A minibinder against a DUF1311 domain-containing protein from Microvirga

A target phenylalanine lay in a hydrophobic patch formed by neighbouring helices, with charged and polar side chains close by. The target was a DUF1311 domain-containing protein from Microvirga, and an 88-residue minibinder laid its strands against this surface.

Target sequence: MRYLPLAILVIIAASSTARAEDFCEGTTQYDMNMCAGREFEKTDKAMNERYAKLMKRLDPEDQVKLRQAQKAWVSYRQKMCEFEASGLGTVRSTIFAGCLTFITEGRIKYLEGHLNCEEGDLSCKGRSSDQN

Starting binder sequence: MVFDDKEEFKETLKEQLKEAFPDLTDEDFEKILKLIGIEDDDEDFLANIIKVGDNIIVGIIVDGDPESFEFDTSDEGKEELLKELKEL

The two are predicted to dock like this:
């Protein structure tokens, strides 16, 4: 299933698959929540792709350290966005997801900094031969 | 919620899915685990479960392979999930 987006899991999520691509044009609270959630899901997956790529470049000791940092960061993201969305009533879920997306975009930039090392940056952990 | 232990993740996911889908059986949950693709011999595992409105979003990384899944807990989503699992 990881190599093919088999329709089974999409179908399970997707009494609204065709509608999912239109959620951001909708005006109901359900539409706005689904739109924001799908944007977060996309951003979260993009972050995980960078994390996985960086992990493959690290020796085992640094892999342990990055995994621990990533786990802590995921917990931080959750708690910070719970704080940001607290007390917001009916828009709470949309604001929560927007916060998750925003913070996750910052993490993507951090991970990309280690994947796309600037020349001469000795602190860059993910330098590969194709960056020299 | 974040997990680096597969058994803790499975237990928490089961708990959350059964709360959201009260008619979900243990057999149904095992079908979901097979669709997600978690293997006993996977060496690297990191996952998170996040609720956004009626949507449960699961992000996982198994042996460096990232995937995402979502579960629609609305009335429409409940009907579709149980229907699809019965056909498996």
């Amino acid at each position: 299933m990881r190599y093919l987006p088999l329709a089974i899991l999409v179908i399970i999520a997707a009494s609204s698959t065709a509608r999912a691509e239109d959620f951001c044009e909708g005006t109901t609270q359900y539409d706005m929540n689904m739109c924001a959630g799908r944007e977060f899901e996309k951003t979260d997956k993009a972050m995980n792709e960078r994390y996985a790529k960086l992990m493959k470049r690290l020796d085992p000791e640094d892999q342990v350290k990055l995994r621990q940092a990533q786990k802590a960061w995921v917990s931080y993201r959750q708690k910070m966005c719970e704080f940001e969305a607290s007390g917001l009533g009916t828009v709470r879920s949309t604001i929560f997801a927007g916060c998750l997306t925003f913070i996750t975009e910052g993490r993507i930039k951090y991970l990309e900094g280690h994947l796309n090392c600037e020349e001469g940056d000795l602190s860059c952990k993910g330098r590969s031969s194709d960056q020299n | 919620m974040v997990f680096d232990d597969k058994e803790e993740f499975k237990e928490t996911l089961k708990e959350q899915l059964k709360e959201a889908f009260p008619d979900l059986t243990d057999e149904d949950f095992e079908k979901i685990l097979k669709l997600i693709g978690i293997e006993d011999d996977d060496e690297d595992f990191l996952a998170n479960i996040i609720k956004v409105g009626d949507n449960i979003i699961v992000g996982i990384i198994v042996d460096g392979d990232p995937e995402s899944f979502e579960f629609d807990t609305s009335d429409e989503g409940k009907e579709e999930l149980l229907k699809e699992l019965k056909e498996l």

All structures and outcomes here came from computation, and no affinity was measured. Each step altered the best design so far, called the reference, and its substitutions were carried forward only where stated.

The first step, D4Q, changed binder Asp4, a loop residue that formed a salt bridge with target Lys71. The variant was a far poorer predicted binder. It could not be placed reliably on the target, possibly because a neutral amide could not replace the charge pairing.

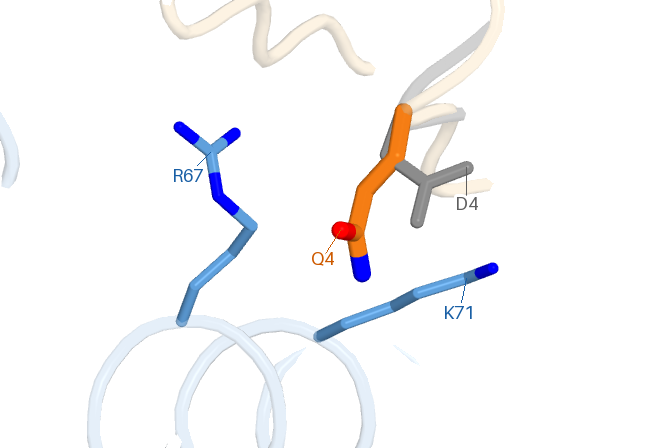
D4Q laid onto the reference pose, with the old side chain in gray, the new one in orange and target Arg67 and Lys71 in blue. Only one of the repeated predictions is pictured each time, with dashes for its possible hydrogen bonds; some don't hold up in repeat predictions, and the text doesn't count them.

I61V shortened binder Ile61, which rested on target Asn48 and Tyr51 from the third strand. The substitution was expected to enhance affinity, and this design became the reference. Valine kept both partners, while binder Phe45 lost a backbone hydrogen bond to target Arg67. These contacts did not explain the gain.

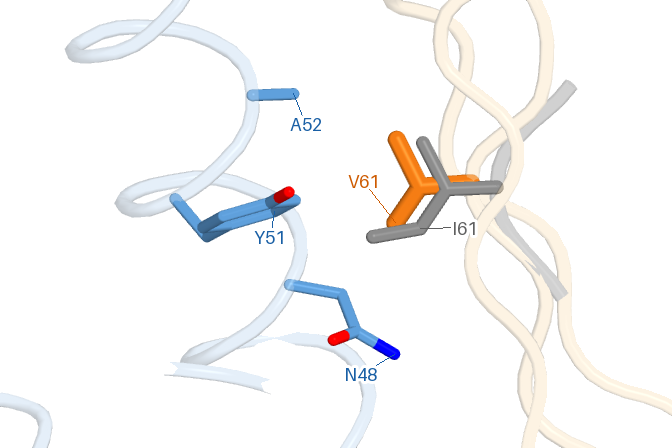
I61V beside target Asn48, Tyr51 and Ala52.

D4K+N55Q+E67L altered binder Asp4, paired with target Lys71; binder Asn55, against target Met34; and binder Glu67, which had no lasting partner. The predicted effect was strongly negative, and no dependable arrangement emerged. Repulsion from target Lys71 was plausible and consistent with D4Q, although the other substitutions may have contributed.

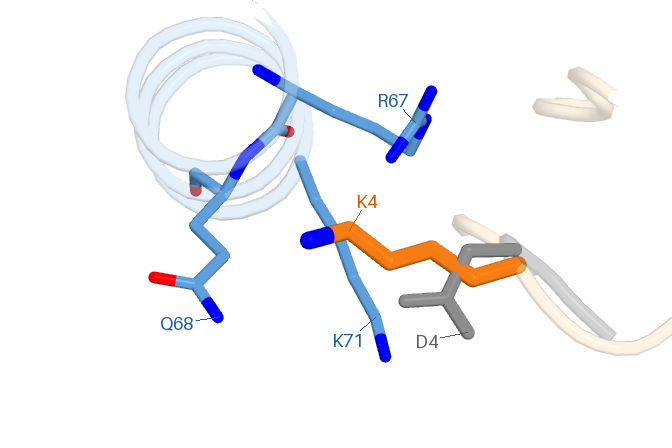
D4K laid onto the reference pose near target Arg67, Gln68 and Lys71.

S68Q+E76P+L81F changed binder Ser68, hydrogen-bonded to target Glu41 from the fourth strand, and two residues of the binder's third helix: Glu76, paired with target Arg19, and Leu81, which grazed target Ile12. The result was a poorer predicted binder. In a shifted pose, the glutamine bonded to the backbone of target Glu41, neither helix position held a contact, and binder Asp72 lost its hydrogen bond to target Tyr30. The lost polar contacts may have mattered.

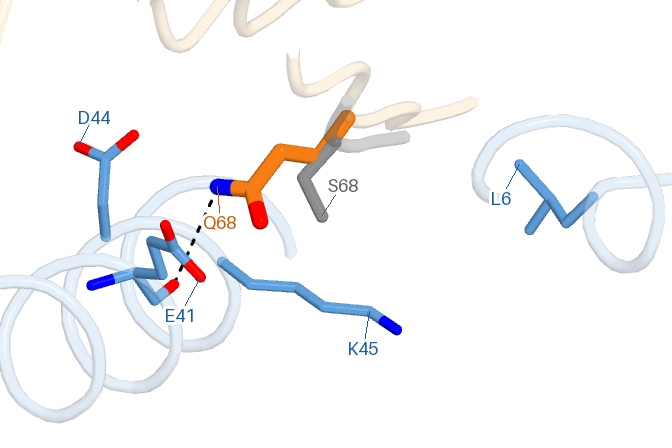
S68Q with target Glu41, Asp44 and Lys45.

I50W enlarged binder Ile50, which sat on the second strand against target Phe40, Phe96 and Leu100. This was expected to reduce affinity greatly. The binder's placement became uncertain, suggesting that the indole was too bulky for the patch despite being hydrophobic.

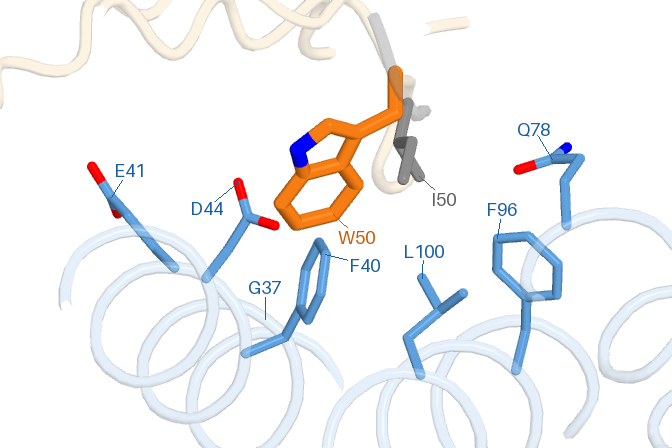
I50W among target Phe40, Phe96 and Leu100.

I57Y+D72Y replaced binder Ile57, lying across target Gly37, Phe40 and Glu41 from the third strand, and binder Asp72, which bonded to target Tyr30 and touched target Met34. Predicted affinity was essentially unchanged. The pose shifted, with binder Tyr57 hydrogen-bonding to target Asp44 and binder Tyr72 keeping only the methionine contact. Binder Val52 gained target Phe40 but left Phe96 and Ala97, so gains and losses may have cancelled.

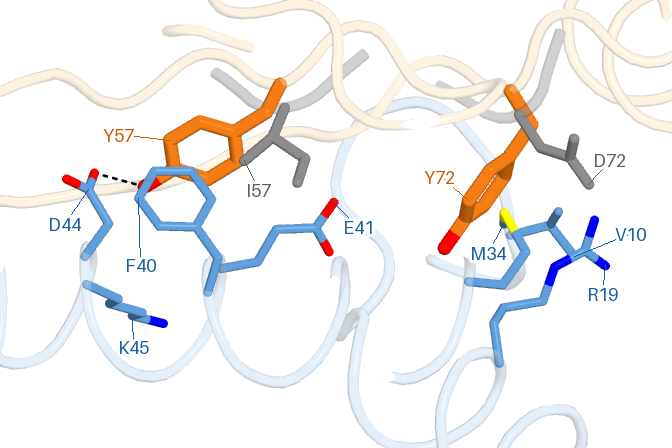
I57Y+D72Y with target Met34, Phe40, Glu41 and Asp44.

F45Q+G59Q+F71Y involved binder strand residues with only glancing contacts: Phe45 with target Arg67, Gly59 with target Asp44 and Asn48, and Phe71 with target Ala13. A much poorer predicted binder resulted, with no trustworthy pose. A side chain at position 59 may have crowded the target helix, or changing the phenylalanines may have disturbed the binder's fold.

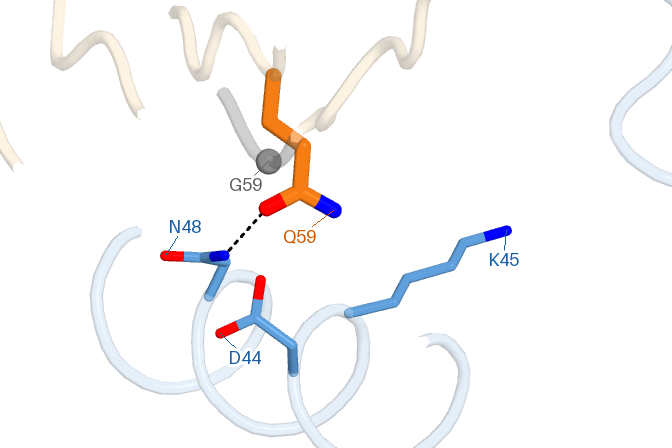
G59Q facing target Asp44, Lys45 and Asn48.

I57R put a charge where binder Ile57 met target Gly37, Phe40 and Glu41. The predicted effect was strongly negative. Arginine formed a salt bridge with target Asp44 but left Gly37 and Phe40, the pose moved, and binder Ser68 lost its hydrogen bond to target Glu41. The ion pair apparently could not repay the lost packing.

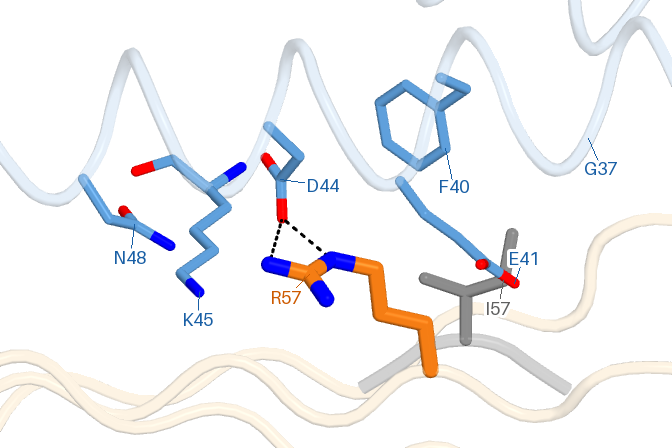
I57R with target Gly37, Phe40, Glu41 and Asp44.

I50T+V52I+N55A changed binder Ile50, on the patch around target Phe40; binder Val52, on target Gly37, Ser93, Phe96 and Ala97; and binder Asn55, on target Met34. This was a better predicted binder and became the reference. Threonine kept target Phe40, the new isoleucine reached Phe40 and Leu100, and alanine still met Met34. Binder Asn48 gained a hydrogen bond to target Asp44, and binder Glu67 a salt bridge with target Lys45. Redistributing bulk may have seated the strands better, but no substitution could be credited alone.

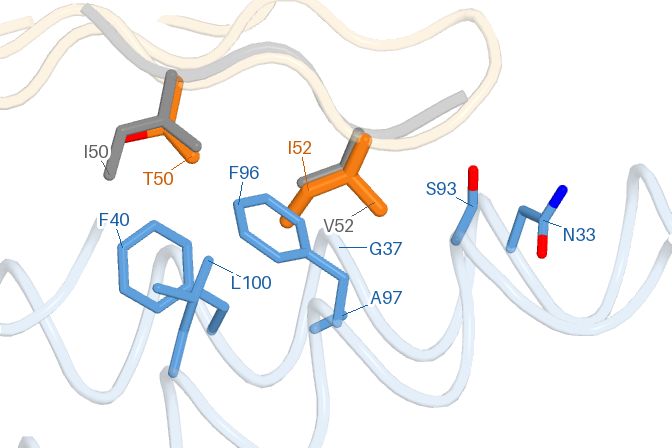
V52I and I50T against target Gly37, Phe40, Phe96 and Leu100.

I52V+E70L trimmed binder Ile52, which touched target Gly37, Phe40, Phe96, Ala97 and Leu100, and replaced binder Glu70, which paired with target Arg38 from the fourth strand but lay near target Glu41. The predicted effect was positive, and both substitutions entered the reference. Valine resumed its earlier contacts, and leucine leaned on target Arg38. Relief of repulsion between the glutamates may have outweighed the lost salt bridge, though the two changes were not separated.

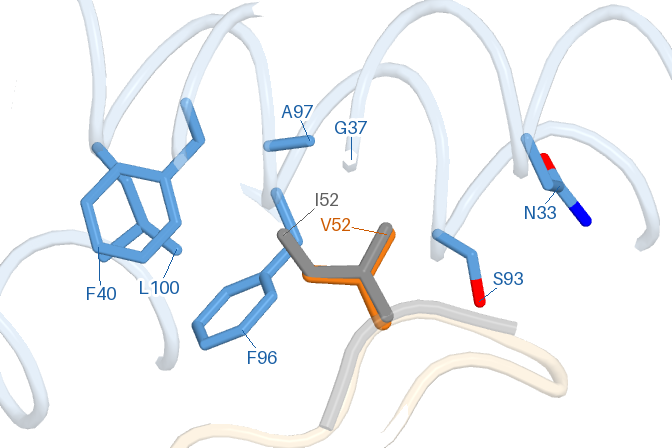
I52V beside target Gly37, Ser93, Phe96 and Ala97.

D54E+L85Q altered binder Asp54, a loop residue against target Tyr30, and binder Leu85, which brushed target Ile12 from the third helix. The pair was expected to reduce affinity. Glutamate scarcely reached the tyrosine and glutamine had no persistent partner, so either loss could have been responsible.

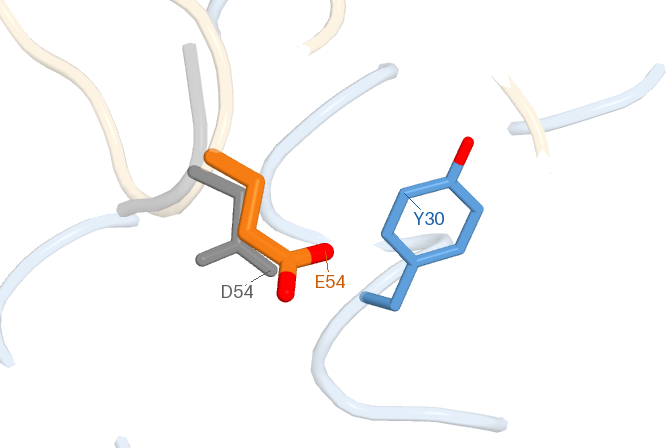
D54E next to target Tyr30.

T50F+I57S replaced binder Thr50, then touching target Phe40 and Phe96, and binder Ile57, on target Gly37, Phe40 and Glu41. The variant was a far poorer predicted binder and could not be positioned with confidence. Crowding at position 50 would echo I50W, while serine may also have surrendered useful packing.

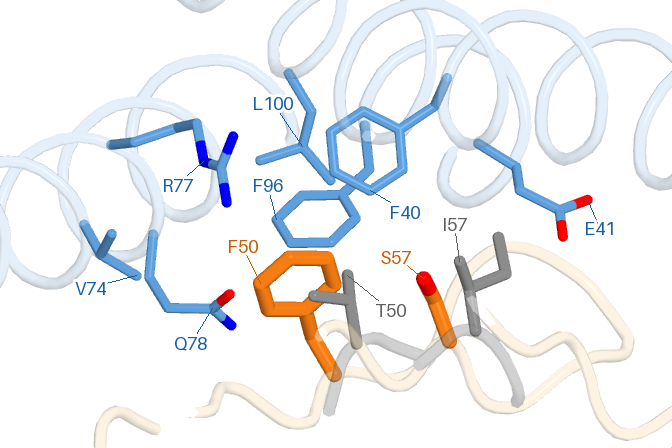
T50F+I57S with target Phe40, Glu41, Phe96 and Leu100.

E84R reversed the charge of binder Glu84, which touched target Ile12 and hydrogen-bonded to target Ser15 from the third helix. The predicted effect was about neutral. Arginine merely skimmed target Leu6, suggesting that the original contacts contributed little.

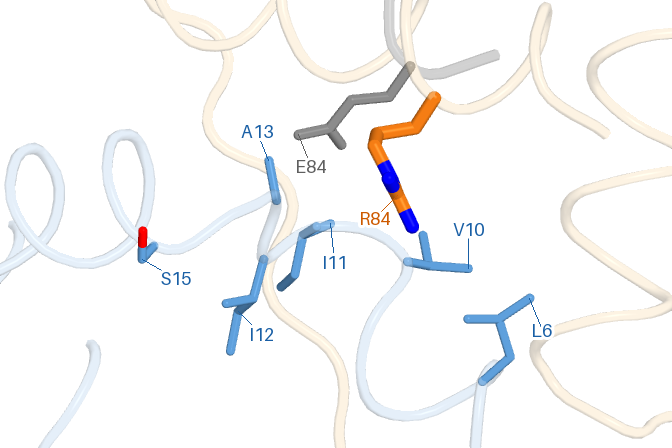
E84R near target Leu6, Ile12 and Ser15.

V2M lengthened binder Val2, a first-strand residue against target Lys71 and Val74. This gave a poorer predicted binder. Methionine kept both partners, but binder Asn48 parted from target Val74 and binder Val61 from target Tyr51. The longer side chain may have loosened the surrounding fit.

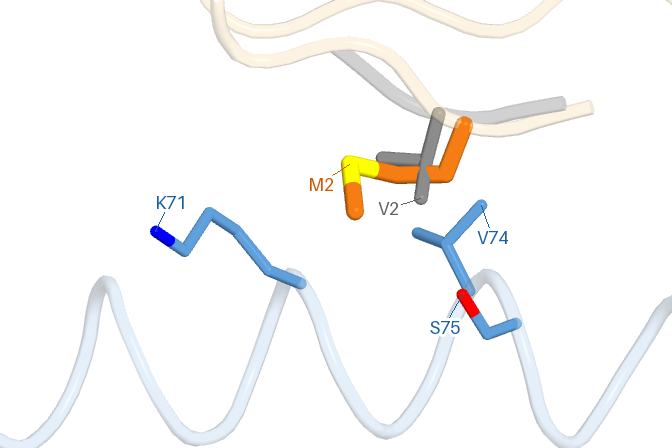
V2M with target Lys71, Val74 and Ser75.

G59K added a side chain at binder Gly59, where the third strand lightly met target Asp44 and Asn48. Affinity was expected to fall sharply, and no reliable complex was obtained. Despite the nearby acid, there was probably too little room for lysine, as suspected for glutamine.

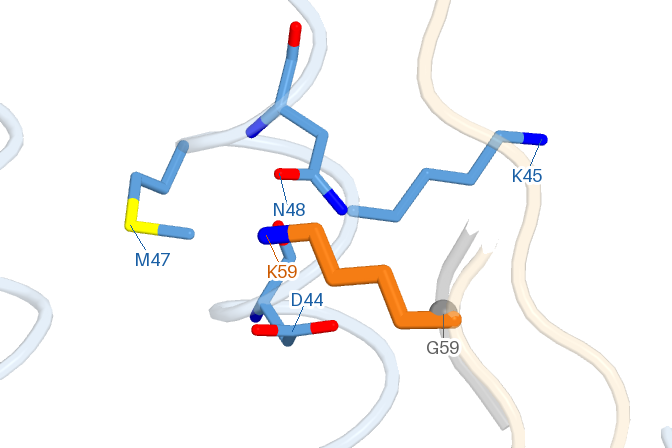
G59K laid onto the reference pose by target Asp44, Lys45 and Asn48.

G53D+L70I changed binder Gly53, a loop residue whose backbone bonded to target Ser93, and binder Leu70, on target Arg38. The predicted effect was strongly negative. Aspartate touched target Asn33 and Ser93 without that bond, and isoleucine met target Arg38 and Glu41. Binder Asp54 gained a hydrogen bond to target Asn33, but binder Val52 lost target Gly37, Ser93 and Ala97. A distorted loop was a plausible cause, although neither substitution was tested alone.

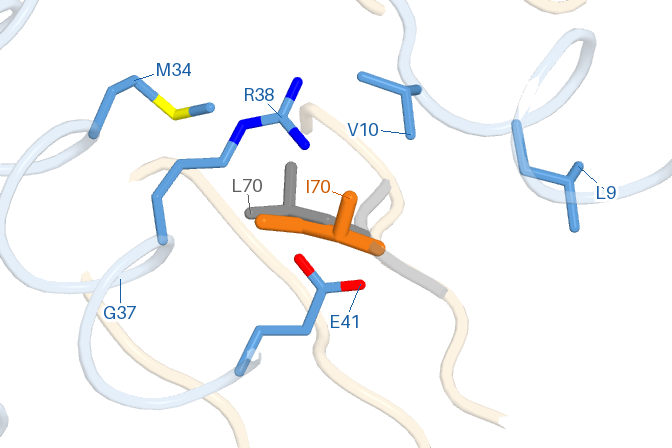
L70I beside target Met34, Arg38 and Glu41.

V52A+I57Y+L70I altered binder Val52, on target Gly37, Ser93, Phe96 and Ala97; binder Ile57, on target Gly37, Phe40 and Glu41; and binder Leu70, on target Arg38. The combination was expected to reduce affinity greatly, and its pose was unresolved. Since tyrosine had been tolerated in another setting, the small alanine or the branched isoleucine seemed likelier causes.

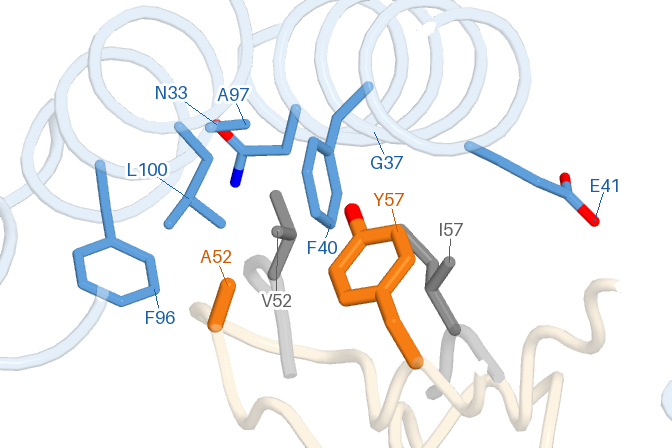
V52A and I57Y with target Gly37, Phe40, Glu41 and Phe96.

The best design overall arose from the I52V+E70L step. It differed from the start by I50T+N55A+I61V+E70L and was a far better predicted binder, with a confidently modelled interface.

Final binder sequence: MVFDDKEEFKETLKEQLKEAFPDLTDEDFEKILKLIGIEDDDEDFLANITKVGDAIIVGIVVDGDPESFLFDTSDEGKEELLKELKEL

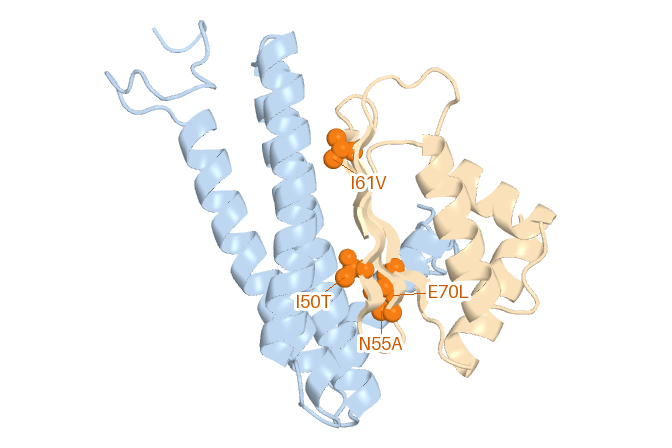
The final complex, with the target in pale blue, the binder in pale orange and side chains that differ from the start as orange spheres.

The predictions favored compact side chains over the patch around target Gly37, Phe40 and Phe96, supplied by binder Thr50, Val52 and Ile57. Around this centre they favored binder Val61 on target Asn48 and Tyr51, binder Val2 on target Val74, and the acidic binder Asp4 opposite target Lys71. Binder Ala55 on target Met34 and binder Leu70 on target Arg38 were, like Thr50, supported only in combination. Glycine appeared best retained at binder position 59 and, less certainly, 53. The binder changes to avoid were aromatic bulk at 50, arginine at 57, methionine at 2 and loss of the negative charge at 4.